Q: My target is a tail assembly chaperone from Queuovirinae: MEEFFTRQKACEGKKVPLYKPNGEPSEHWFKIRGVDSDQFKEAETAAKRKAIELAQIEDVKERAEAVRTTELACIAALVADWSFEQECTTDNVVNFLREAPQIADMVNRFAANRKSFFA

My starting binder is a nanobody: QVQLQESGGGLVQPGGSLRLSCAASGSFIFIFEMGWYRQAPGKQREQVATILGFGIAIYADSVKGRFTISRDNAKNTVYLQMNSLKPEDTAVYYCNAFGRTGLGQYGESWGQGTQVTVSS

Folding the sequences together gives this model.
């Protein structure tokens, strides 16, 4: 039975190397949880509720920024740890991902691929 | 920068259905919202449907329950499924995207438009 269980492997997470925008390797890494993790499921539920409220904002720029910040906070719940000197807090991860959207995309792709947690 | 290409318009009878597609290409740093506007002859362009993060959609009252917007993030493509079409839906439909273009900079892009005609 346990060979089919994805939840615990997702919660443990896996270290993933970071690449620079030009494609070159770096010395840095994220420890990424899977989408079946408790941490992500809780964050996703809260973020969707908040985004429904934010959709009521009429100003397009204000709405877009608020929804994006909420998305980044949800993605940050997938980041269990990192190699940077700064503490791996939700705020610090959100600030990093805001300026590195390609890494936010990578985190989402890695976390959604369940095979990645069973090697 | 961002190029938007619509497809799927045409002539359809009342009560019929059409599915519009809009593929985004180019170099927004991040696309926050995509959607559809329409303009009938002699009228102002009006919002039809907009899709936000988390798949949350905003619809004009006139299309609620008949139209459904969706997005394929892998293809940067937005779709508008239009059901129970009425003659009042006849218009040119424009794809729209709003995104971040640089540090503190925002941009809006429009497609060229696709004609939808609902007539017997």
């Amino acid at each position: 039975m346990e060979e089919f269980f994805t939840r615990q492997k997702a919660c443990e997470g896996k270290k993933v190397p970071l690449y620079k925008p030009n494609g070159e390797p770096s010395e840095h890494w994220f420890k990424i949880r899977g989408v079946d993790s408790d941490q992500f499921k809780e964050a996703e539920t809260a973020a969707k509720r908040k985004a429904i409220e934010l959709a009521q904002i009429e100003d397009v720029k204000e709405r877009a920024e608020a929804v994006r910040t909420t998305e980044l906070a949800c993605i940050a719940a997938l980041v269990a740890d990192w190699s940077f000197e700064q503490e791996c807090t939700t705020d610090n991860v959100v600030n990093f991902l805001r300026e590195a959207p390609q890494i936010a995309d990578m985190v989402n792709r890695f976390a959604a691929n369940r095979k990645s947690f069973f090697a | 920068q961002v190029q938007l290409q619509e497809s799927g318009g045409g002539l359809v009878q009342p009560g019929g259905s059409l599915r519009l597609s809009c593929a985004a290409s180019g170099s927004f740093i991040f696309i926050f919202e995509m959607g559809w506007y329409r303009q009938a002859p002699g009228k102002q362009r009006e919002q039809v449907a907009t899709i936000l993060g988390f798949g949350i959609a905003i619809y004009a009252d006139s299309v609620k329950g008949r139209f459904t917007i969706s997005r394929d993030n892998a293809k940067n493509t937005v779709y508008l499924q239009m059901n129970s079409l009425k003659p009042e839906d006849t218009a040119v439909y424009y794809c729209n995207a709003f995104g971040r273009t640089g540090l503190g900079q925002y941009g809006e892009s429009w497609g060229q438009g696709t004609q939808v005609t609902v007539s017997s």

How does it sit?

A: Every structure and binding outcome here is a computed prediction, not a measurement. Numbering runs sequentially along each chain. The nanobody lies against target helices, with its CDR2 residue Phe54 nestled among target Ala47, Lys48, Ala51, Thr70, Glu71 and Cys74. In CDR1, Glu33 forms a salt bridge with target Arg63, while CDR3 covers target Val60, Lys61, Ala64 and Glu65.

Q: Binder Leu52 touches target Ala55 and Arg63, Ile56 touches target Ala51 and Ile52, and Phe98 touches target Val60, Lys61 and Ala64. Does p.Leu52Ile/p.Ile56Val/p.Phe98Val make a better binder?

A: Yes, it is predicted to, and it becomes the parent, the design that trials build on. Binder Val56 keeps both partners, Ile52 keeps target Ala55, and Val98 keeps target Val60. Binder Phe30 gains target Glu71, while Arg100 loses a salt bridge to target Glu99. Compact, branched side chains may fit better, though no single substitution can be credited.

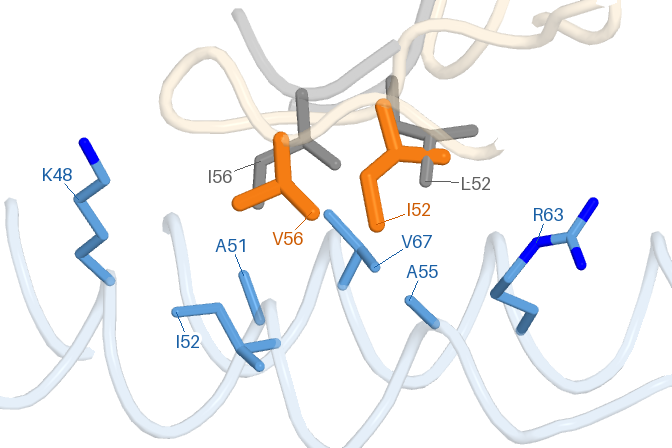
Substitutions p.Ile56Val/p.Leu52Ile near target Ala51, Ile52 and Ala55, with old side chains gray, new ones orange and target residues blue. Only one of the repeated predictions is pictured each time, with dashes for its possible hydrogen bonds; only those that persist from model to model count as bonds in the text.

Q: Binder Phe32 rests on target Ala64 and Arg68, Ile52 on target Ala55, and Phe54 in its pocket. With p.Phe32Val/p.Ile52Asn/p.Phe54Trp, is binding tightened or loosened?

A: Greatly loosened, by the look of the prediction. No reliable pose emerges. Tryptophan may crowd the pocket, and polar asparagine may suit an alanine surface poorly.

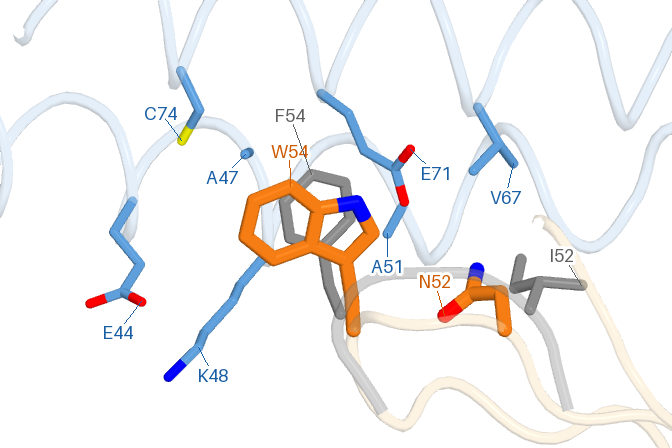
Substitutions p.Phe54Trp/p.Ile52Asn near target Ala47, Ala51 and Glu71.

Q: Binder Thr50 grazes target Arg63, Ile52 meets target Ala55, Gly53 skims target Ala51, Val67 and Glu71, and Arg100 lies near the like-charged target Arg68. Would ordering p.Thr50Gln/p.Ile52Glu/p.Gly53Arg/p.Arg100His give me a better binder?

A: No, a far worse one is predicted, with no trustworthy placement. Burying new charges against a largely nonpolar patch is probably costly.

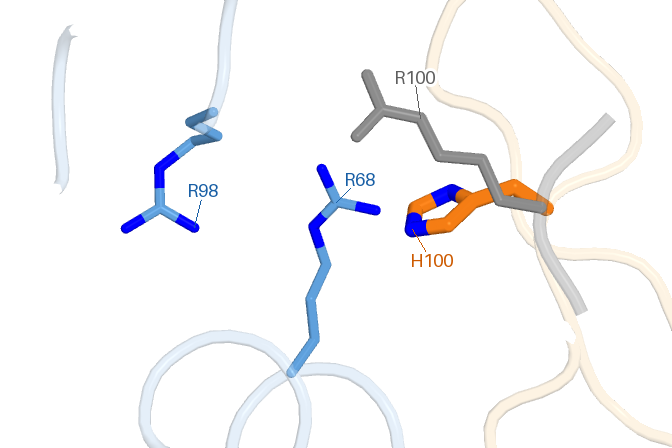
Substitution p.Arg100His, laid onto the parent's pose, near target Arg68 and Arg98.

Q: Binder Phe32 and Phe54 sit as before, Val98 touches target Val60, and Glu108 has no steady partner. Would p.Phe32Gly/p.Phe54Leu/p.Val98Leu/p.Glu108Gln compromise the hold?

A: Unlikely; the modelled hold stays about the same, and the parent is kept. Binder Leu54 meets target Ala51, Val67, Thr70 and Glu71, Leu98 adds target Lys61, Gln108 brushes target Val60, and Gly32 makes no lasting contact. The ring at 32 may be dispensable, or gains may offset losses.

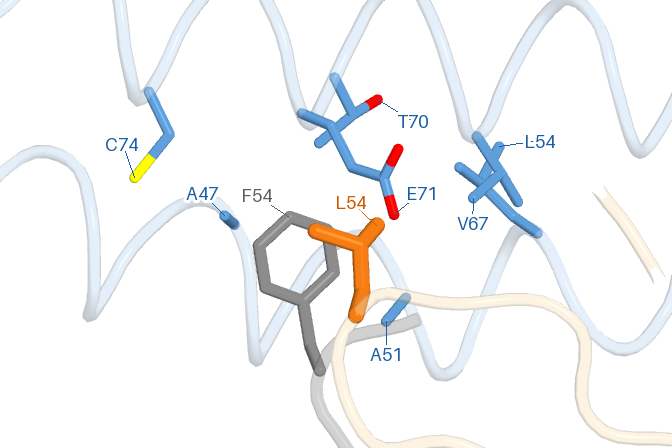
Substitution p.Phe54Leu near target Ala51, Val67, Thr70 and Glu71.

Q: Binder Glu33 pairs with target Arg63, and Val56 touches target Ala51 and Ile52. Relative to the parent, would p.Glu33Asp/p.Val56Ile be expected to raise or lower binding?

A: Lower it sharply, the prediction says. Asp33 keeps the bridge, but Ile56 retains only target Ala51, and packing on target Ala64 and Val60 is lost. The shorter acid may pull the binder out of position.

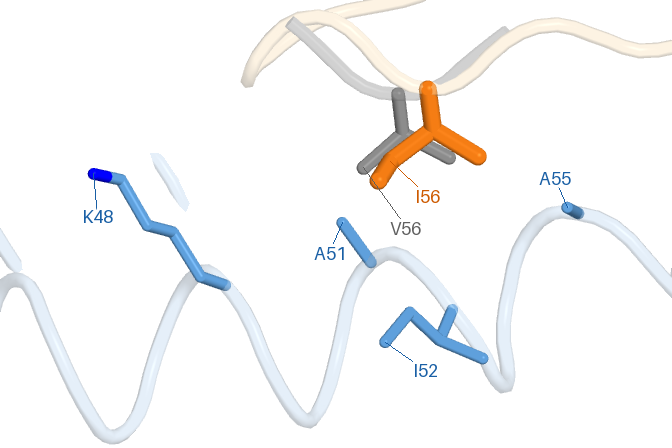
Substitution p.Val56Ile near target Ala51 and Ile52.

Q: Binder Phe30 touches target Glu71, Glu33 makes its bridge, and Ile58 lies against target Ala55 and Arg63. Does p.Phe30Leu/p.Glu33Tyr/p.Ile58Met improve the binder?

A: No, it is predicted to be far worse, and its pose is uncertain. Losing the acid opposite target Arg63 is a plausible cause.

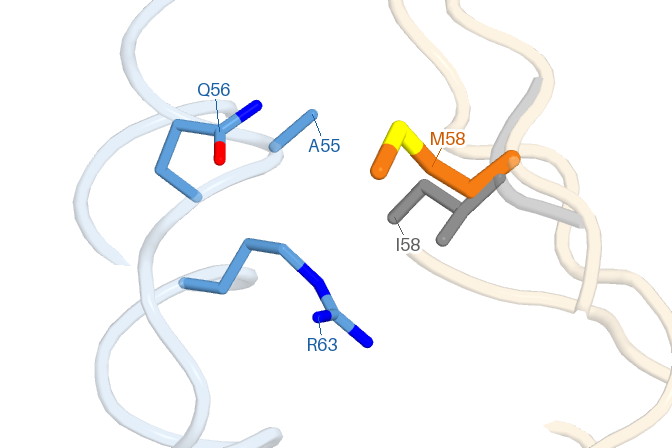
Substitution p.Ile58Met, laid onto the parent's pose, near target Ala55, Gln56 and Arg63.

Q: Binder Phe30, Phe32 and Glu33 together cover target Glu71, Ala64, Arg68 and Arg63. Does p.Phe30Asp/p.Phe32Leu/p.Glu33Gly tighten or loosen binding?

A: It loosens predicted binding greatly, leaving no dependable pose. Glycine cannot form the salt bridge, and Asp30 might repel target Glu71.

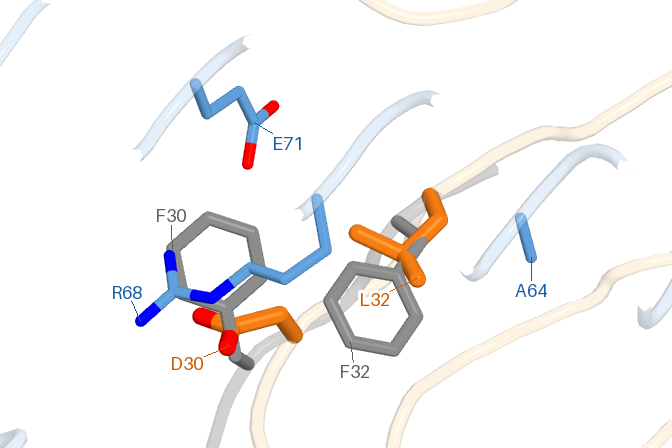
Substitutions p.Phe32Leu/p.Phe30Asp near target Ala64, Arg68 and Glu71.

Q: Binder Thr50 and Tyr106 graze target Arg63 and Ala64 respectively, Ile52 touches target Ala55, and Arg100 neighbors target Arg68. Would ordering p.Thr50Ser/p.Ile52Leu/p.Arg100Lys/p.Tyr106Ser get me something better?

A: No, a worse binder is expected. Ser50 still grazes target Arg63, Leu52 adds target Arg63 and Val67, Lys100 brushes target Arg98, and Ser106 hydrogen-bonds to target Glu65. Binder Val98 trades target Val60 for Ala64, and Phe30 leaves target Glu71. These mixed changes give no clear explanation.

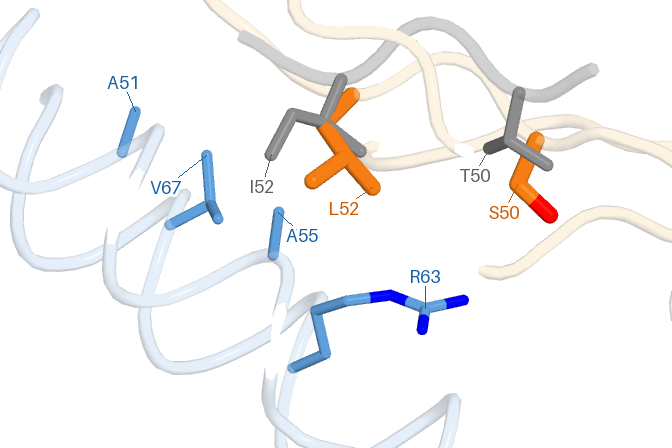
Substitutions p.Ile52Leu/p.Thr50Ser near target Ala55, Arg63 and Val67.

Q: Binder Gly99 and Gly102 make no steady target contact. Would p.Gly99Val/p.Gly102Tyr compromise the hold?

A: Unlikely; the predicted hold tightens, and this becomes the parent. Neither new residue steadily touches the target, and binder Phe30 loses target Glu71, so contacts do not explain the gain. Replacing flexible glycines may stiffen CDR3.

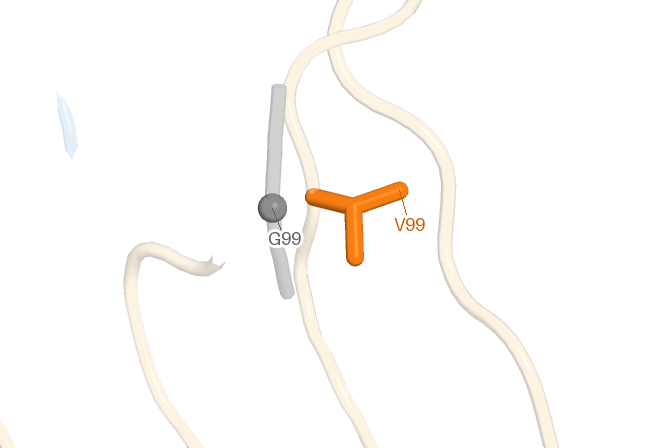
Substitution p.Gly99Val, with no target residue close enough to draw.

Q: Binder Phe54 fills its pocket, and Ile58 touches target Ala55 and Arg63. Would p.Phe54Leu/p.Ile58Ala raise or lower binding?

A: Lower it steeply, as modelled, with no convincing pose. Leucine at 54 is tolerated in an earlier combination, which casts suspicion on trimming Ile58 without isolating it.

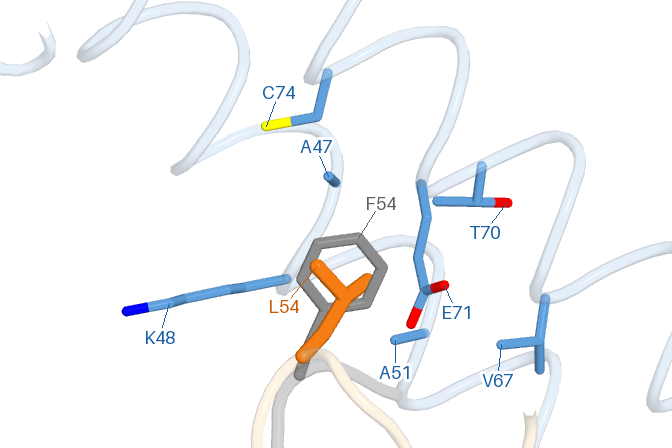
Substitution p.Phe54Leu near target Ala47, Ala51 and Cys74.

Q: Binder Phe30 now rests on target Arg68, Ile52 on target Ala55 and Phe54 in its pocket, while Gln105 has no steady partner. Does p.Phe30Gly/p.Ile52Met/p.Phe54Leu/p.Gln105Thr make a better binder?

A: No, a much worse one is predicted, and it cannot be placed reliably. Reshaping two CDR2 contacts together may spoil their fit.

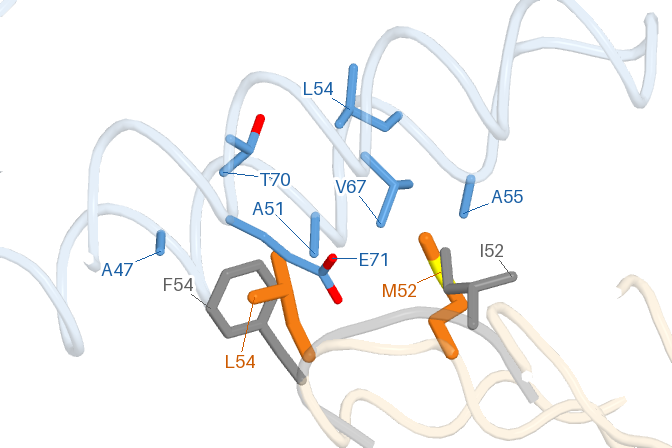
Substitutions p.Phe54Leu/p.Ile52Met near target Ala51, Ala55 and Val67.

Q: Binder Phe30 touches target Arg68, Gly53 skims target Ala51, Val67 and Glu71, Val56 meets target Ala51 and Ile52, and Arg100 now lacks steady contact. With p.Phe30Trp/p.Gly53Arg/p.Val56Tyr/p.Arg100Gln, is binding tightened or loosened?

A: Greatly loosened in the prediction, without a credible pose. Arginine and tyrosine probably need more room than CDR2 has against the helices.

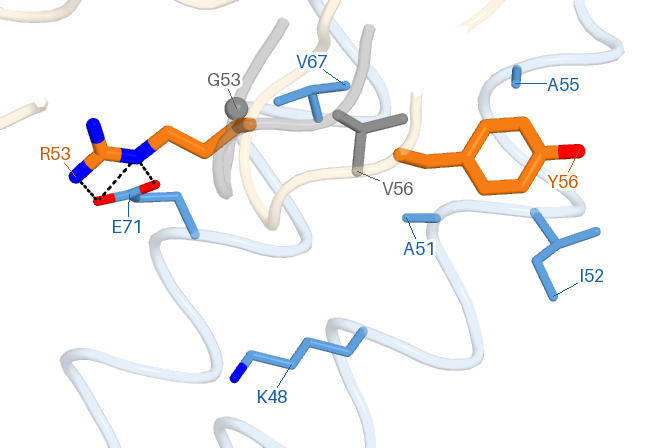
Substitutions p.Val56Tyr/p.Gly53Arg near target Ala51, Ile52 and Val67.

Q: Binder Ile29 touches target Pro101, Phe30 meets target Arg68, and Thr50 grazes target Arg63. Binder Tyr106 now lies across target Lys61, Ala64 and Glu65, hydrogen-bonding to the last. Would ordering p.Ile29Arg/p.Phe30Met/p.Thr50Tyr/p.Tyr106Trp give me a better binder?

A: No, a far worse one is expected. Arg29 gains a salt bridge to target Asp105, and Met30 and Tyr50 keep the old partners. However, Trp106 retains only target Lys61, and Phe54 loses target Cys74. Those losses may outweigh the new bridge.

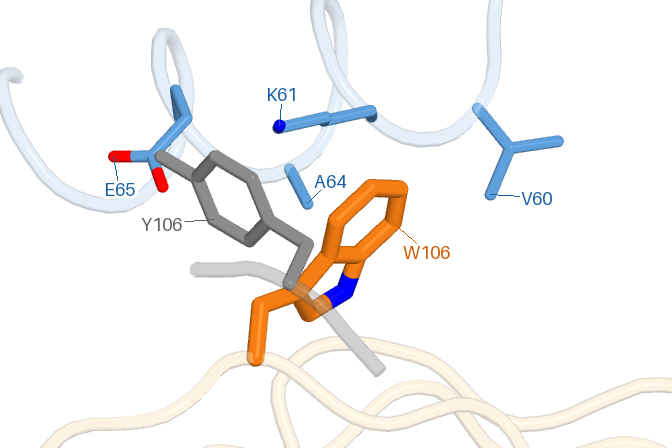
Substitution p.Tyr106Trp near target Lys61, Ala64 and Glu65.

Q: Binder Phe32 touches target Ala64 and Arg68, and Phe54 has its full pocket. Would p.Phe32Ile/p.Phe54Met compromise the hold?

A: Yes, severely, according to the prediction. Ile32 keeps only target Ala64, Met54 misses target Thr70 and Cys74, and CDR3 loses packing on target Val60 and Lys61. Flexible methionine may anchor the binder less well than a ring.

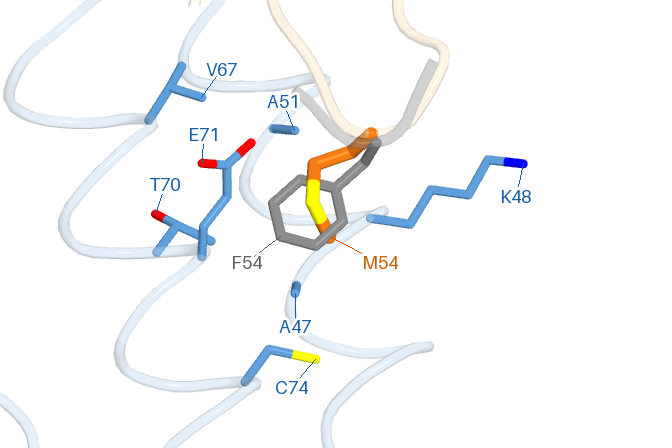
Substitution p.Phe54Met near target Ala47, Lys48, Ala51 and Glu71.

Q: With binder Glu33 bridging to target Arg63 and Phe54 in its pocket, would p.Glu33Ile/p.Phe54Arg raise or lower binding?

A: Lower it greatly, as computed, leaving the pose unresolved. Removing the acid and putting charge into the pocket could both hurt.

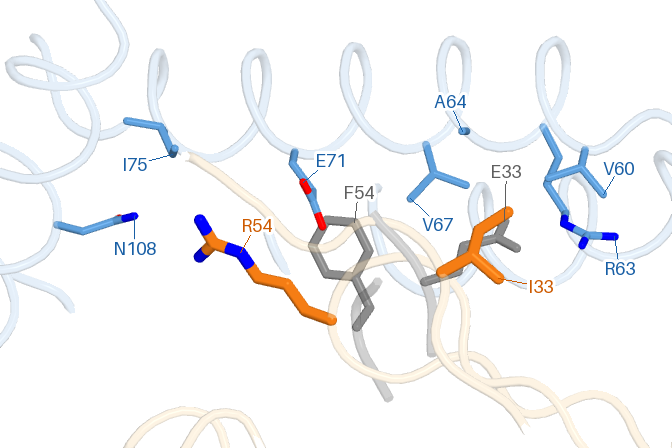
Substitutions p.Phe54Arg/p.Glu33Ile, laid onto the parent's pose, near target Arg63, Val67 and Glu71.

Q: Binder Glu33 pairs with target Arg63, Gly53 skims the helices, and Tyr106 covers target Lys61, Ala64 and Glu65. Does p.Glu33Gln/p.Gly53Met/p.Tyr106Arg improve the binder?

A: No, it is predicted to be far worse, with no settled placement. Glutamine lacks the bridge's charge, methionine may crowd the helices, and arginine may repel target Lys61.

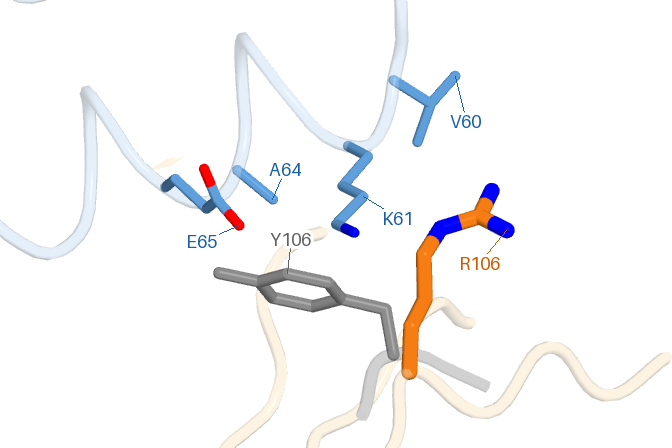
Substitution p.Tyr106Arg, laid onto the parent's pose, near target Lys61, Ala64 and Glu65.

Q: Binder Phe30 and Phe32 both touch target Arg68, the latter also target Ala64, while binder Gly55 and Ala57 lack steady partners. With p.Phe30Gly/p.Phe32Gly/p.Gly55Asp/p.Ala57Thr, is binding tightened or loosened?

A: Tightened, by the look of the prediction, making this the parent. None of the new residues makes steady contact, but binder Tyr106 gains target Arg68, Glu108 gains target Val60, and Arg100 nears the like-charged target Arg68. Removing the rings may let CDR3 settle closer, though no substitution is isolated.

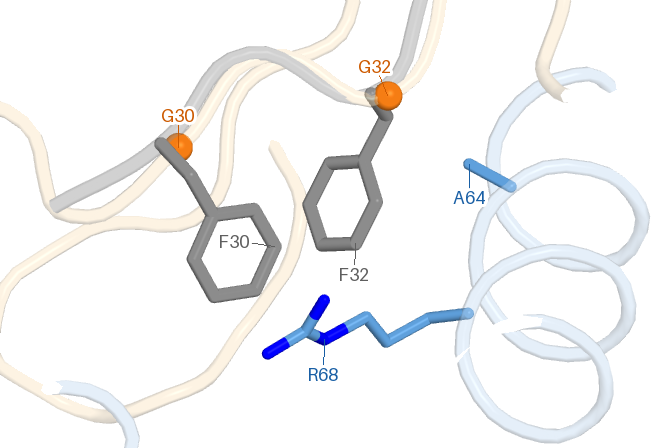
Substitutions p.Phe32Gly/p.Phe30Gly near target Ala64 and Arg68.

Q: Which design is best overall?

A: That one, predicted to bind far better than the start. It carries p.Leu52Ile/p.Ile56Val/p.Phe98Val, p.Gly99Val/p.Gly102Tyr and p.Phe30Gly/p.Phe32Gly/p.Gly55Asp/p.Ala57Thr.

Its sequence is: QVQLQESGGGLVQPGGSLRLSCAASGSFIGIGEMGWYRQAPGKQREQVATIIGFDVTIYADSVKGRFTISRDNAKNTVYLQMNSLKPEDTAVYYCNAVVRTYLGQYGESWGQGTQVTVSS

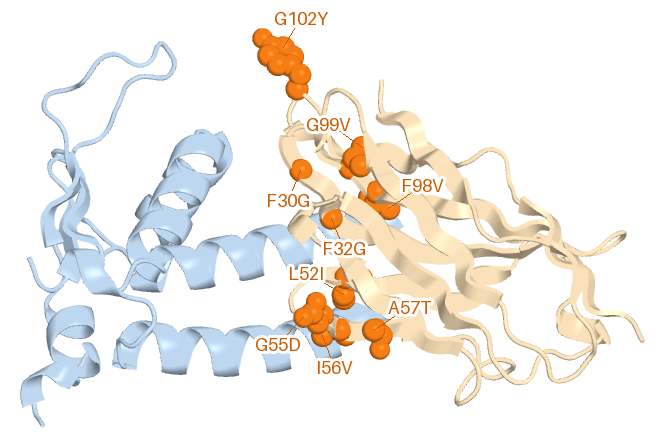
The final complex, with the target pale blue, the binder pale orange and side chains that differ from the start as orange spheres.

Q: What does this target want from a binder?

A: The predictions favor a hydrophobic CDR2, with Phe54 among target Ala47, Lys48, Ala51, Thr70 and Glu71, and branched binder residues Ile52, Val56 and Ile58 around target Ala51 and Ala55. They also favor binder Glu33 opposite target Arg63, a modest aliphatic residue at 98 on target Val60, and Tyr106 across target Ala64, Glu65 and Arg68. Rings at binder positions 30 and 32 appear unnecessary.

Because the substitutions come in groups, individual preferences remain inferences. Still, the predictions argue against replacing binder Glu33 or Tyr106, enlarging Gly53, making position 52 polar, trimming Ile58, or exchanging Phe54, where only leucine is tolerated, and only in one combination.